Client: My starting design is a 91-residue minibinder against a DUF3067 domain-containing protein from Synechococcales.

Target: MATGPLTAAEVCALLQQRWGASYDVHLIQRRRRIYLQIMWCYLEQLSFPLDESTYMARLMDLVETVNQLGKGEAVRTWLRTTTDRPRLGKALSLPLL

Starting design: GLEELFEELPDELDHFEMNEFMQRLVEVAEENIGEAAPYVYLFIRKLVEQFGLTFEQIMQIAEDLIEDGEEELGEIFKREARRYFEELAAQ

Co-folded model of the target and the binder:
């Protein structure tokens, strides 16, 4: 049972455990709402535009924002429990605000 | 229709744009299923050439379509994927 602030390493580990790849994760704003969104592309794809260190740096910035919003536990729980998976045409979204 | 949709397809798409294009492709192909095969072939070519997807990954996209209720389109994806990769292997 993990507690405390969400970390980039934790998110990467959860993505790997759940779906076998380091999926691209974004914060998206639509109409005054903020969503965490997991896209269909992932770091291990040949065409992925970022190297590992850049991917991790962006993920660190993202989790810092999630923690500032007070939503670390919500993200942690959702990554463990969601019944869906990221795929082309269907990004996974979690509303944060 | 499908012709108009593919006239709008840029030479390069990022993964957000590709995700949105896929959503539109599904919607338009359902209304034009009898003409979808050659456009699905072109889309598969784009996915392989731009994103390096393997045959297995394209087949997974087809299975995902079937799971989501798009059975006929998913079967078209499977058929066109086999055709594309067989042609590629013959080169």
């Amino acid at each position: 049972m993990a507690t405390g602030p969400l970390t980039a390493a934790e998110v990467c580990a959860l993505l790997q455990q759940r779906w076998g790849a380091s999926y691209d994760v974004h914060l998206i704003q639509r109409r005054r709402r903020i969503y965490l969104q997991i896209m269909w592309c992932y770091l291990e794809q040949l065409s992925f535009p970022l190297d590992e260190s850049t991917y991790m740096a962006r993920l660190m910035d993202l989790v810092e924002t999630v923690n500032q919003l007070g939503k670390g536990e919500a993200v942690r729980t959702w990554l463990r429990t969601t019944t869906d998976r990221p795929r082309l045409g269907k990004a996974l979204s979690l509303p944060l605000l | 229709g499908l012709e108009e949709l593919f006239e709008e397809l840029p030479d390069e798409l990022d993964h957000f744009e590709m995700n949105e294009f896929m959503q539109r492709l599904v919607e338009v192909a359902e209304e034009n299923i009898g003409e979808a095969a050659p456009y699905v072939y072109l889309f598969i070519r784009k996915l392989v050439e731009q994103f390096g997807l393997t045959f297995e990954q394209i087949m997974q996209i087809a299975e995902d379509l079937i799971e989501d209720g798009e059975e006929e389109l998913g079967e078209i994806f499977k058929r066109e994927a086999r055709r594309y990769f067989e042609e590629l292997a013959a080169q």

How does it sit?

Consultant: Every structure and outcome here is computed, not measured. The binder's second helix lies across target Met39, Trp40 and Gly89, with binder Asn19 touching all three. The third helix meets target Leu88 and Trp40, while acidic residues on the fourth form salt bridges with target Arg85, Arg87 and Lys90.

Client: The first mutant is p.Phe16Tyr/p.Gln23Glu/p.Gln60Glu/p.Glu63Asp. In the binder, Phe16 rests against target His26 and Met39, Gln23 hydrogen-bonds to the backbone of target Gly89, Gln60 grazes target Arg85, and Glu63 has no lasting contact. Is it positive, negative or null for predicted affinity?

Consultant: Null, most likely, so the start remains the running best. Binder Tyr16 adds hydrogen bonds to target Asp24 and Arg58, while binder Glu23 loses the backbone bond. Gains and losses may cancel.

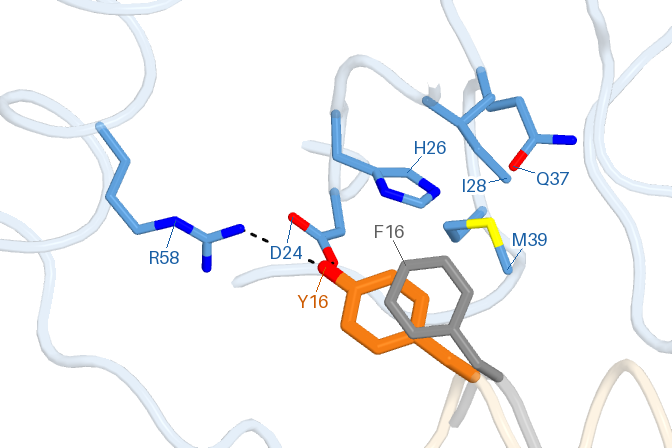
The p.Phe16Tyr site, with the old side chain gray, the new one orange, and target residues including Asp24, His26, Met39 and Arg58 blue. Throughout, dashed lines are the polar contacts of just the one model drawn; only those that persist from model to model count as bonds in the text.

Client: Next is p.Met18Val/p.Asn19Ile/p.Gln50Ser/p.Asp64Glu. On the binder, Met18 touches target Trp40, Asn19 bonds to the backbone of target Gly89 and Lys90, Gln50 brushes target Ser47, and Asp64 pairs with target Arg85. Gain, loss or neutral?

Consultant: A large predicted loss, with no reliable placement on the target. Isoleucine's side chain cannot make asparagine's hydrogen bonds, which may matter, but the four changes cannot be separated.

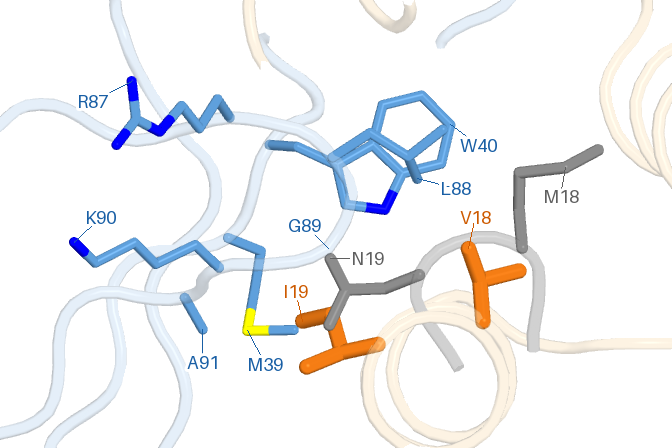
The p.Asn19Ile and p.Met18Val sites with target Met39, Trp40 and Arg87 through Ala91.

Client: What about p.Met18Gly alone, removing the side chain that meets target Trp40? Is the effect positive, negative or null?

Consultant: Strongly negative in the prediction, and again the binding arrangement is uncertain. Glycine probably leaves a hole beside the tryptophan ring, and its flexibility may also weaken the second helix.

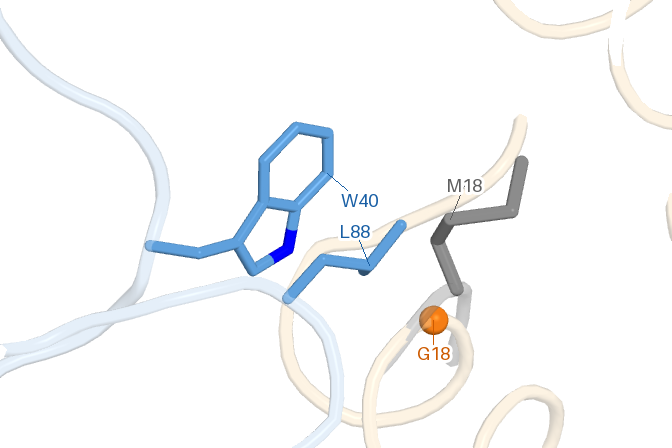
The p.Met18Gly mutant laid onto the earlier design's pose, beside target Trp40 and Leu88.

Client: Binder Gln57, in the fourth helix, hydrogen-bonds to target Tyr42. Which way does affinity move with p.Gln57Glu?

Consultant: Sharply upward, as predicted affinity goes, and this becomes the running best. Binder Glu57 lies against target Gln45 and hydrogen-bonds to the backbone of target Leu46 and Ser47, plus that serine's side chain. A carboxylate is well suited to accepting bonds from backbone amides and a hydroxyl, so it probably anchors this loop. Elsewhere, binder Glu20 gains a salt bridge to target Arg30.

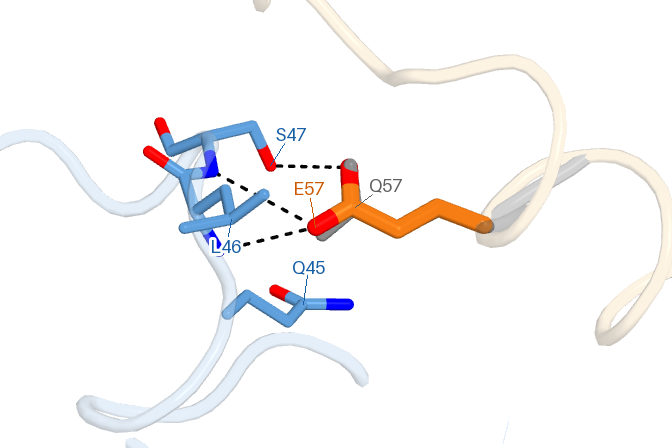
The p.Gln57Glu site with target Gln45, Leu46 and Ser47, the old binder laid onto the new pose.

Client: Binder Glu49, in the third helix, has no persistent target contact. Is p.Glu49Gln a poorer binder than the running best?

Consultant: No, it is predicted to be equivalent, and it is not kept. Glutamine makes no lasting contact either, so this charge seems dispensable. The salt bridge from binder Glu20 disappears at no apparent cost.

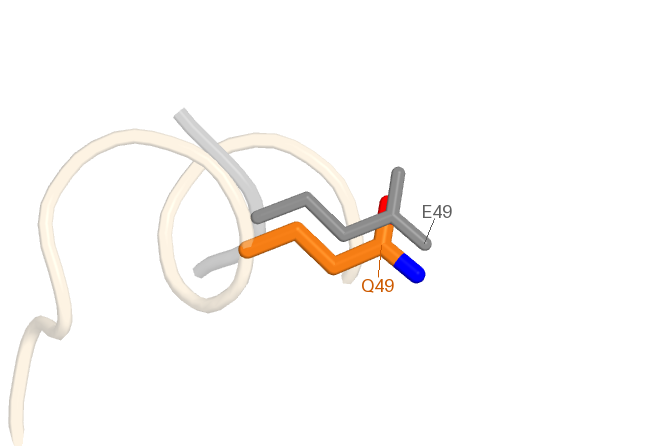
The p.Glu49Gln site, with no target residue near enough to draw.

Client: Is p.Glu20Pro, replacing that second-helix partner of target Arg30, likely to make the binder stickier?

Consultant: No, it is expected to be much less sticky. Proline finds no stable partner, and neighboring binder Asn19 loses its contact with target Met39 and its bonds to the backbone of target Lys90 and Ala91. Since the previous mutant sheds the salt bridge harmlessly, distortion of the helix by proline is the likelier cause.

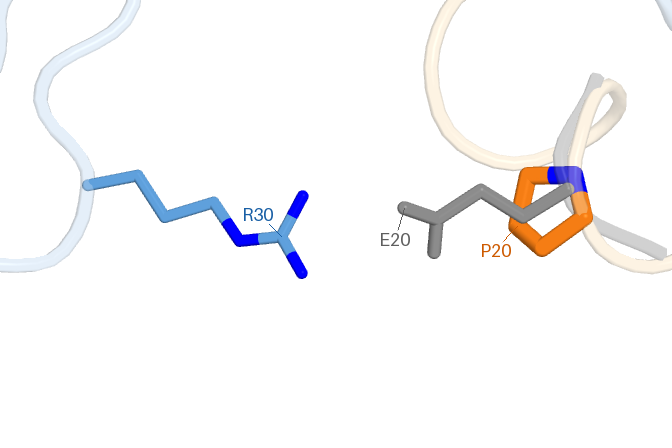
The p.Glu20Pro site with target Arg30.

Client: Binder Met22, also in the second helix, nestles against target Leu88 and Gly89. Would you label p.Met22Tyr a gain, a loss or neutral?

Consultant: A large computed loss. Tyrosine touches the same two residues, but binder Asn19 again loses its bonds to target Lys90 and Ala91. The rigid ring may displace a loop that flexible methionine accommodates, and new contacts elsewhere do not compensate.

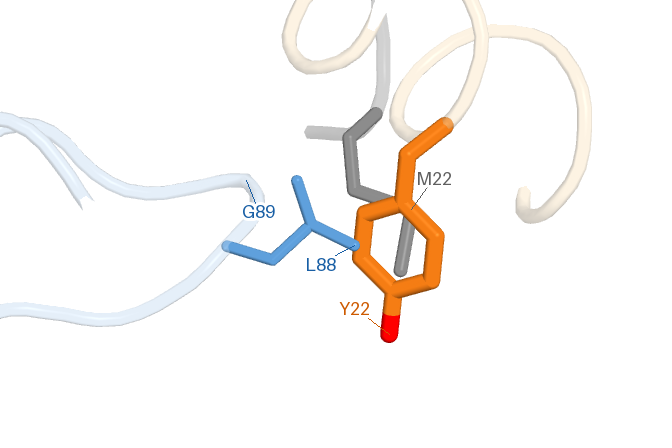
The p.Met22Tyr site with target Leu88 and Gly89.

Client: Binder Leu53, in the loop before the fourth helix, leans on target Trp40. Is the effect of p.Leu53Tyr positive, negative or null?

Consultant: Negative, by a wide predicted margin. Tyrosine still meets target Trp40, while binder Asn19 loses touch with target Met39. The bulkier ring may fit poorly, though so small a shift in contacts hardly explains the drop.

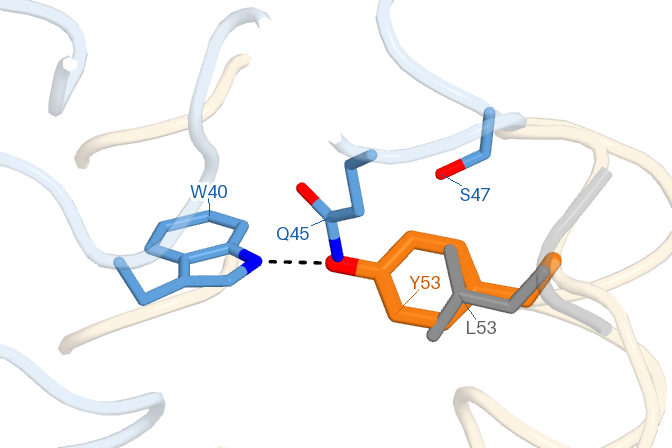
The p.Leu53Tyr site with target Trp40, Gln45 and Ser47.

Client: Back to binder Met18, against target Trp40. In which direction does p.Met18Ile move affinity?

Consultant: Upward in the prediction, so Ile18 joins Glu57 in the running best. It keeps the contact with target Trp40, although binder Phe51 loses its own. Unlike glycine, isoleucine preserves hydrophobic bulk, and it may give up less freedom than methionine on binding.

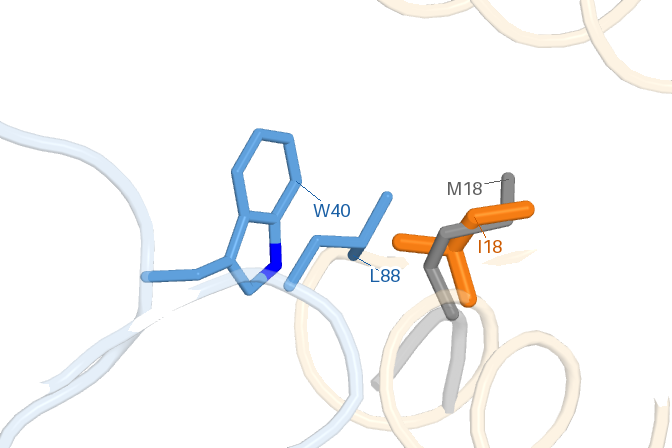
The p.Met18Ile site with target Trp40 and Leu88.

Client: Binder Glu31, farther along the second helix, makes no regular contact with the target. Does p.Glu31Arg give a poorer binder than the running best?

Consultant: Yes, it is predicted to be far poorer. Arginine has no regular contact either, and binder Gln23 even regains its bond to target Gly89, so the contacts don't explain this. The charge reversal might disturb the binder itself or reduce its attraction to the target's basic residues.

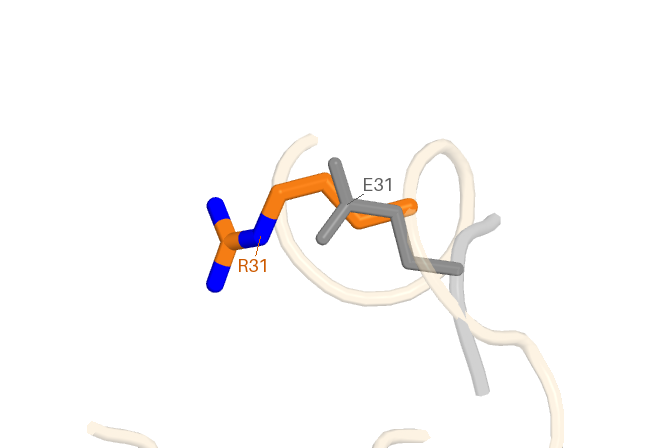
The p.Glu31Arg site, with no target residue within drawing range.

Client: Binder Ile61, in the fourth helix, touches target Leu88. Is p.Ile61Val likely to be stickier?

Consultant: No, binding is expected to be about unchanged, and isoleucine stays. Valine still reaches target Leu88, suggesting that the extra carbon contributes little.

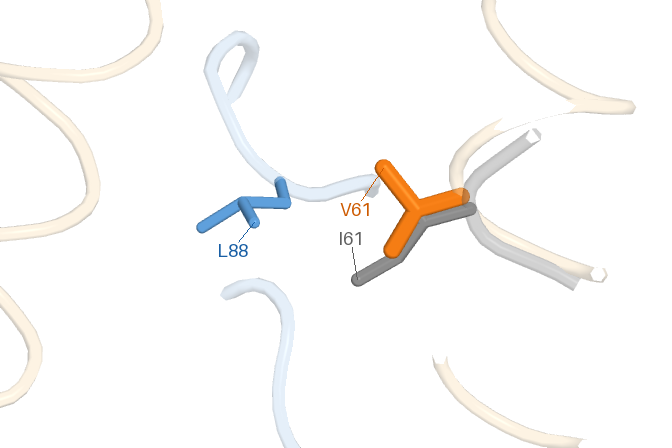
The p.Ile61Val site with target Leu88.

Client: Binder Glu57 holds the target loop from Gln45 to Ser47. How do you rate p.Glu57Asp: positive, negative or null?

Consultant: Most likely negative, with a large predicted drop. Aspartate only grazes target Gln45, the hydrogen bonds vanish, and binder Thr54 comes away from target Leu46. The charge is the same, but a side chain one methylene shorter apparently cannot reach.

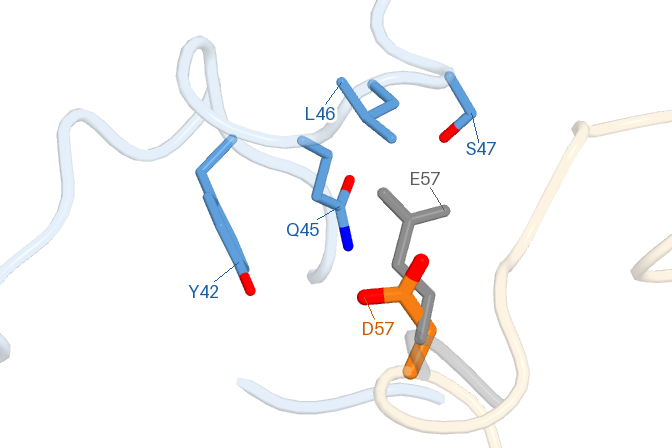
The p.Glu57Asp site with target Tyr42, Gln45, Leu46 and Ser47.

Client: Consider p.Ile18Met/p.Asn19Arg/p.Phe43Glu/p.Gly52Tyr. In the binder, Ile18 meets target Trp40, Asn19 bonds to target Gly89 and Lys90, Phe43 covers target Leu88, and loop residue Gly52 skims target Ser47. Gain, loss or neutral?

Consultant: A heavy predicted loss, with no dependable pose from which to read contacts. Arginine may be too long for the asparagine's site, and glutamate puts a charge beside a hydrophobic leucine, but no single change can be blamed.

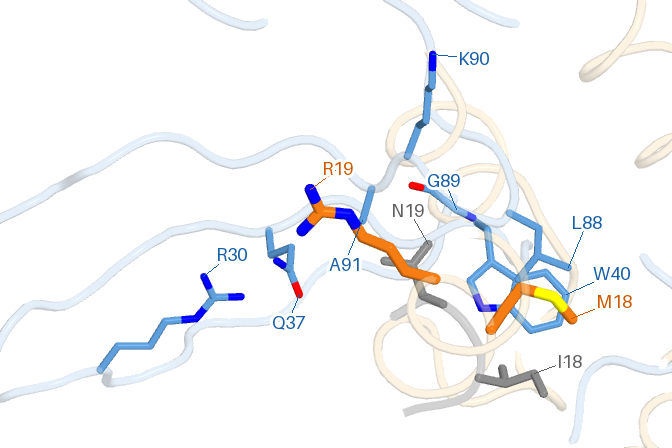
The p.Asn19Arg and p.Ile18Met sites laid onto the earlier design's pose, with target residues including Trp40, Leu88, Gly89 and Lys90.

Client: Now p.Leu25Phe/p.Phe43Ile/p.Glu49Gln/p.Glu70Leu. Binder Phe43, in the third helix, touches target Leu88, while binder Leu25 in the second helix, Glu49 in the third and Glu70 in a loop have no lasting target contact. Is the effect positive, negative or null?

Consultant: Positive for predicted affinity, and all four enter the running best. Binder Leu70 brushes target Arg87, and the other three make no stable contact. Elsewhere, binder Ile18, Leu53 and Leu65 gain contacts with target Leu88, Ser47 and Arg87 respectively, although binder Asp64 loses its bridge to target Arg85. The helices may settle differently against the target, but which change is responsible is unresolved.

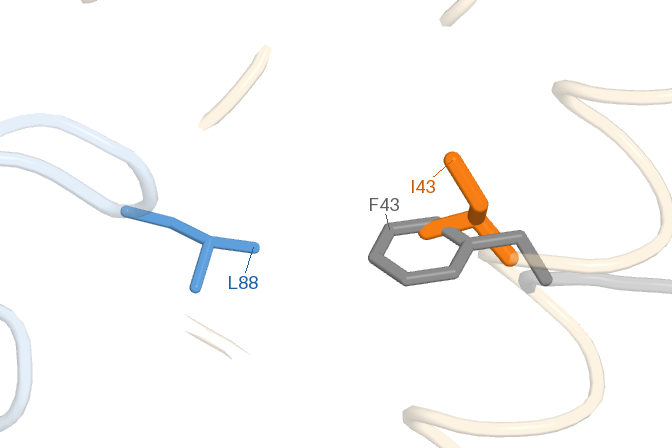
The p.Phe43Ile site with target Leu88.

Client: Take p.Ile18Val/p.Gln23Arg/p.Leu53Val/p.Glu57Phe. On the binder, Ile18 now spans target Trp40 and Leu88, Gln23 touches target Gly89, Leu53 meets target Trp40 and Ser47, and Glu57 bonds to target Leu46 and Ser47. Where does affinity go?

Consultant: Steeply downward, the prediction says. Binder Phe57 lies on target Trp40 with none of glutamate's hydrogen bonds. Binder Val18 loses target Leu88, binder Val53 scarcely reaches target Trp40, and binder Arg23 stays on target Gly89. The lost anchor and thinner packing plausibly both contribute.

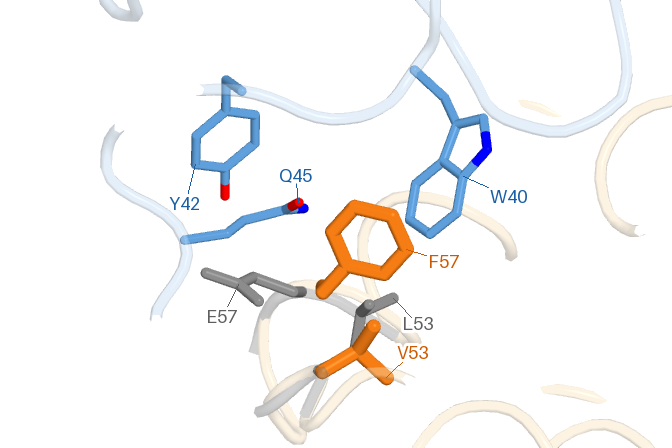
The p.Glu57Phe and p.Leu53Val sites with target Trp40, Tyr42 and Gln45, the old binder laid onto the new pose.

Client: What of p.Phe16Tyr/p.Gln23Glu/p.Glu57Asp/p.Ile66Tyr? In the binder, Phe16 sits on target His26 and Met39, Gln23 on target Gly89, and Glu57 on the target's Ser47 loop, while fourth-helix Ile66 has no regular target partner. Is this a poorer binder than the running best?

Consultant: Yes, far poorer as modelled. Binder Tyr16 bonds to target Asp24 and binder Glu23 still touches target Gly89, but binder Asp57 and Tyr66 make no lasting contact. The shortened acid is a natural suspect, given its earlier result alone, though the others may contribute.

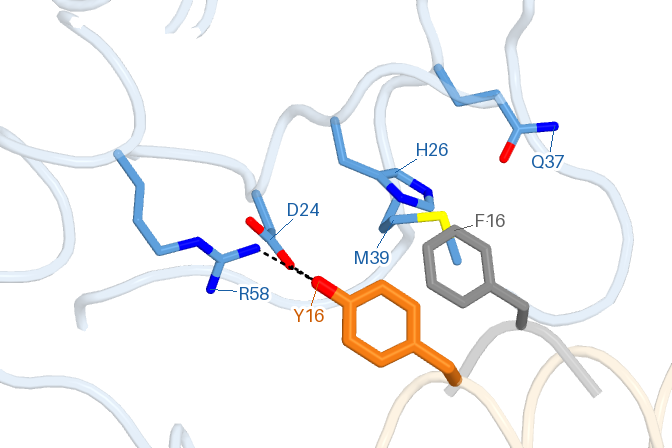
The p.Phe16Tyr site with target Asp24, His26, Gln37, Met39 and Arg58.

Client: Binder Met22 still lies against target Leu88 and Gly89. Is p.Met22Ser likely to be stickier?

Consultant: No, it is predicted to be less sticky. Serine touches target Leu88 and hydrogen-bonds to the backbone of target Gly89, but that probably fails to replace methionine's nonpolar surface. Together with the tyrosine result, this suggests a site suited to a flexible, medium-sized hydrophobic side chain.

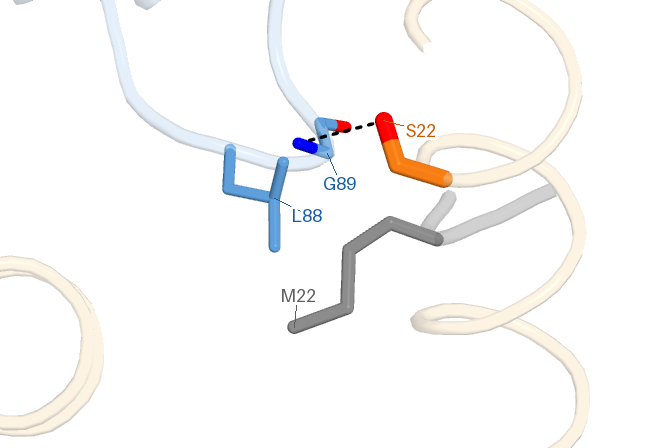
The p.Met22Ser site with target Leu88 and Gly89.

Client: In the present running best, Glu57 still touches target Gln45 and bonds to target Leu46 and Ser47. Would you rate p.Glu57Asp alone as positive, negative or null here?

Consultant: Negative, most likely, with a clear predicted loss, though a smaller one than its earlier solo result. Aspartate merely skims target Gln45 and Ser47, and binder Leu53 also loses that serine. Reach again appears to be the limit.

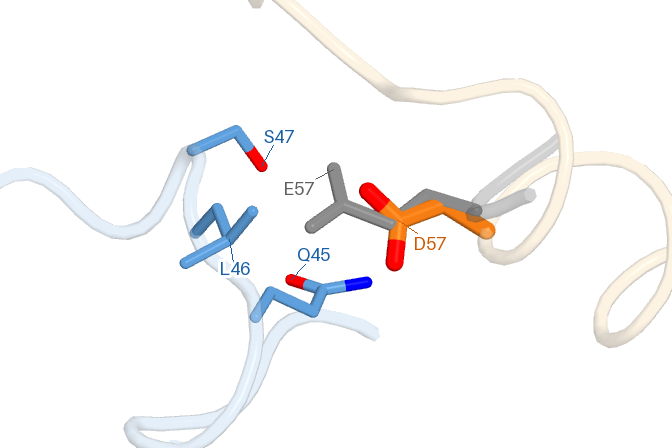
The p.Glu57Asp site with target Gln45, Leu46 and Ser47.

Client: Which design is best overall?

Consultant: The one carrying p.Met18Ile/p.Leu25Phe/p.Phe43Ile/p.Glu49Gln/p.Gln57Glu/p.Glu70Leu. It is predicted to bind far better than the start, with a confidently modelled interface.

Final design: GLEELFEELPDELDHFEINEFMQRFVEVAEENIGEAAPYVYLIIRKLVQQFGLTFEEIMQIAEDLIEDGLEELGEIFKREARRYFEELAAQ

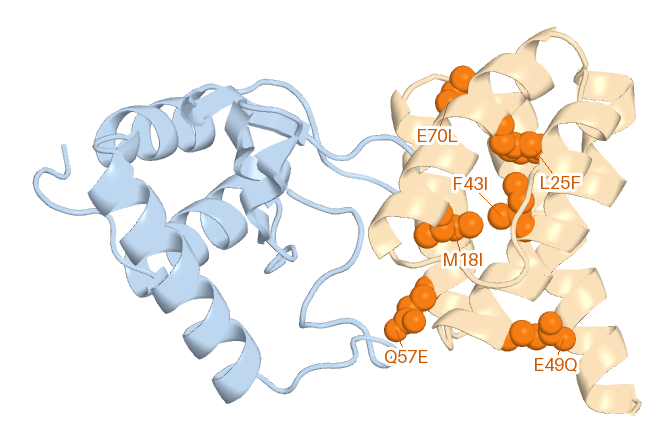
The whole final complex, with the target pale blue, the binder pale orange, and side chains that differ from the start as orange spheres.

Client: So what does this target want from a binder?

Consultant: The predictions favor hydrophobic packing on target Trp40 and Leu88, flanked by hydrogen bonds to two target loops. The clearest preference is glutamate at binder position 57, with the charge and length to engage target Leu46 and Ser47. Binder Asn19 holds the backbone of target Gly89 through Ala91 and looks worth keeping, although it is only replaced alongside other changes.

For packing, they favor isoleucine at binder position 18, methionine at 22, leucine at 53, and either isoleucine or valine at 61. Around that center, binder His15 and Phe16 cover target Trp40 and Met39 respectively, and binder Asp68 pairs with target Arg87 and Lys90.

On the binder, they disfavor glycine at 18, proline at 20, tyrosine at 22 or 53, serine at 22, aspartate at 57, and arginine at 31, even though that last position lies away from the interface.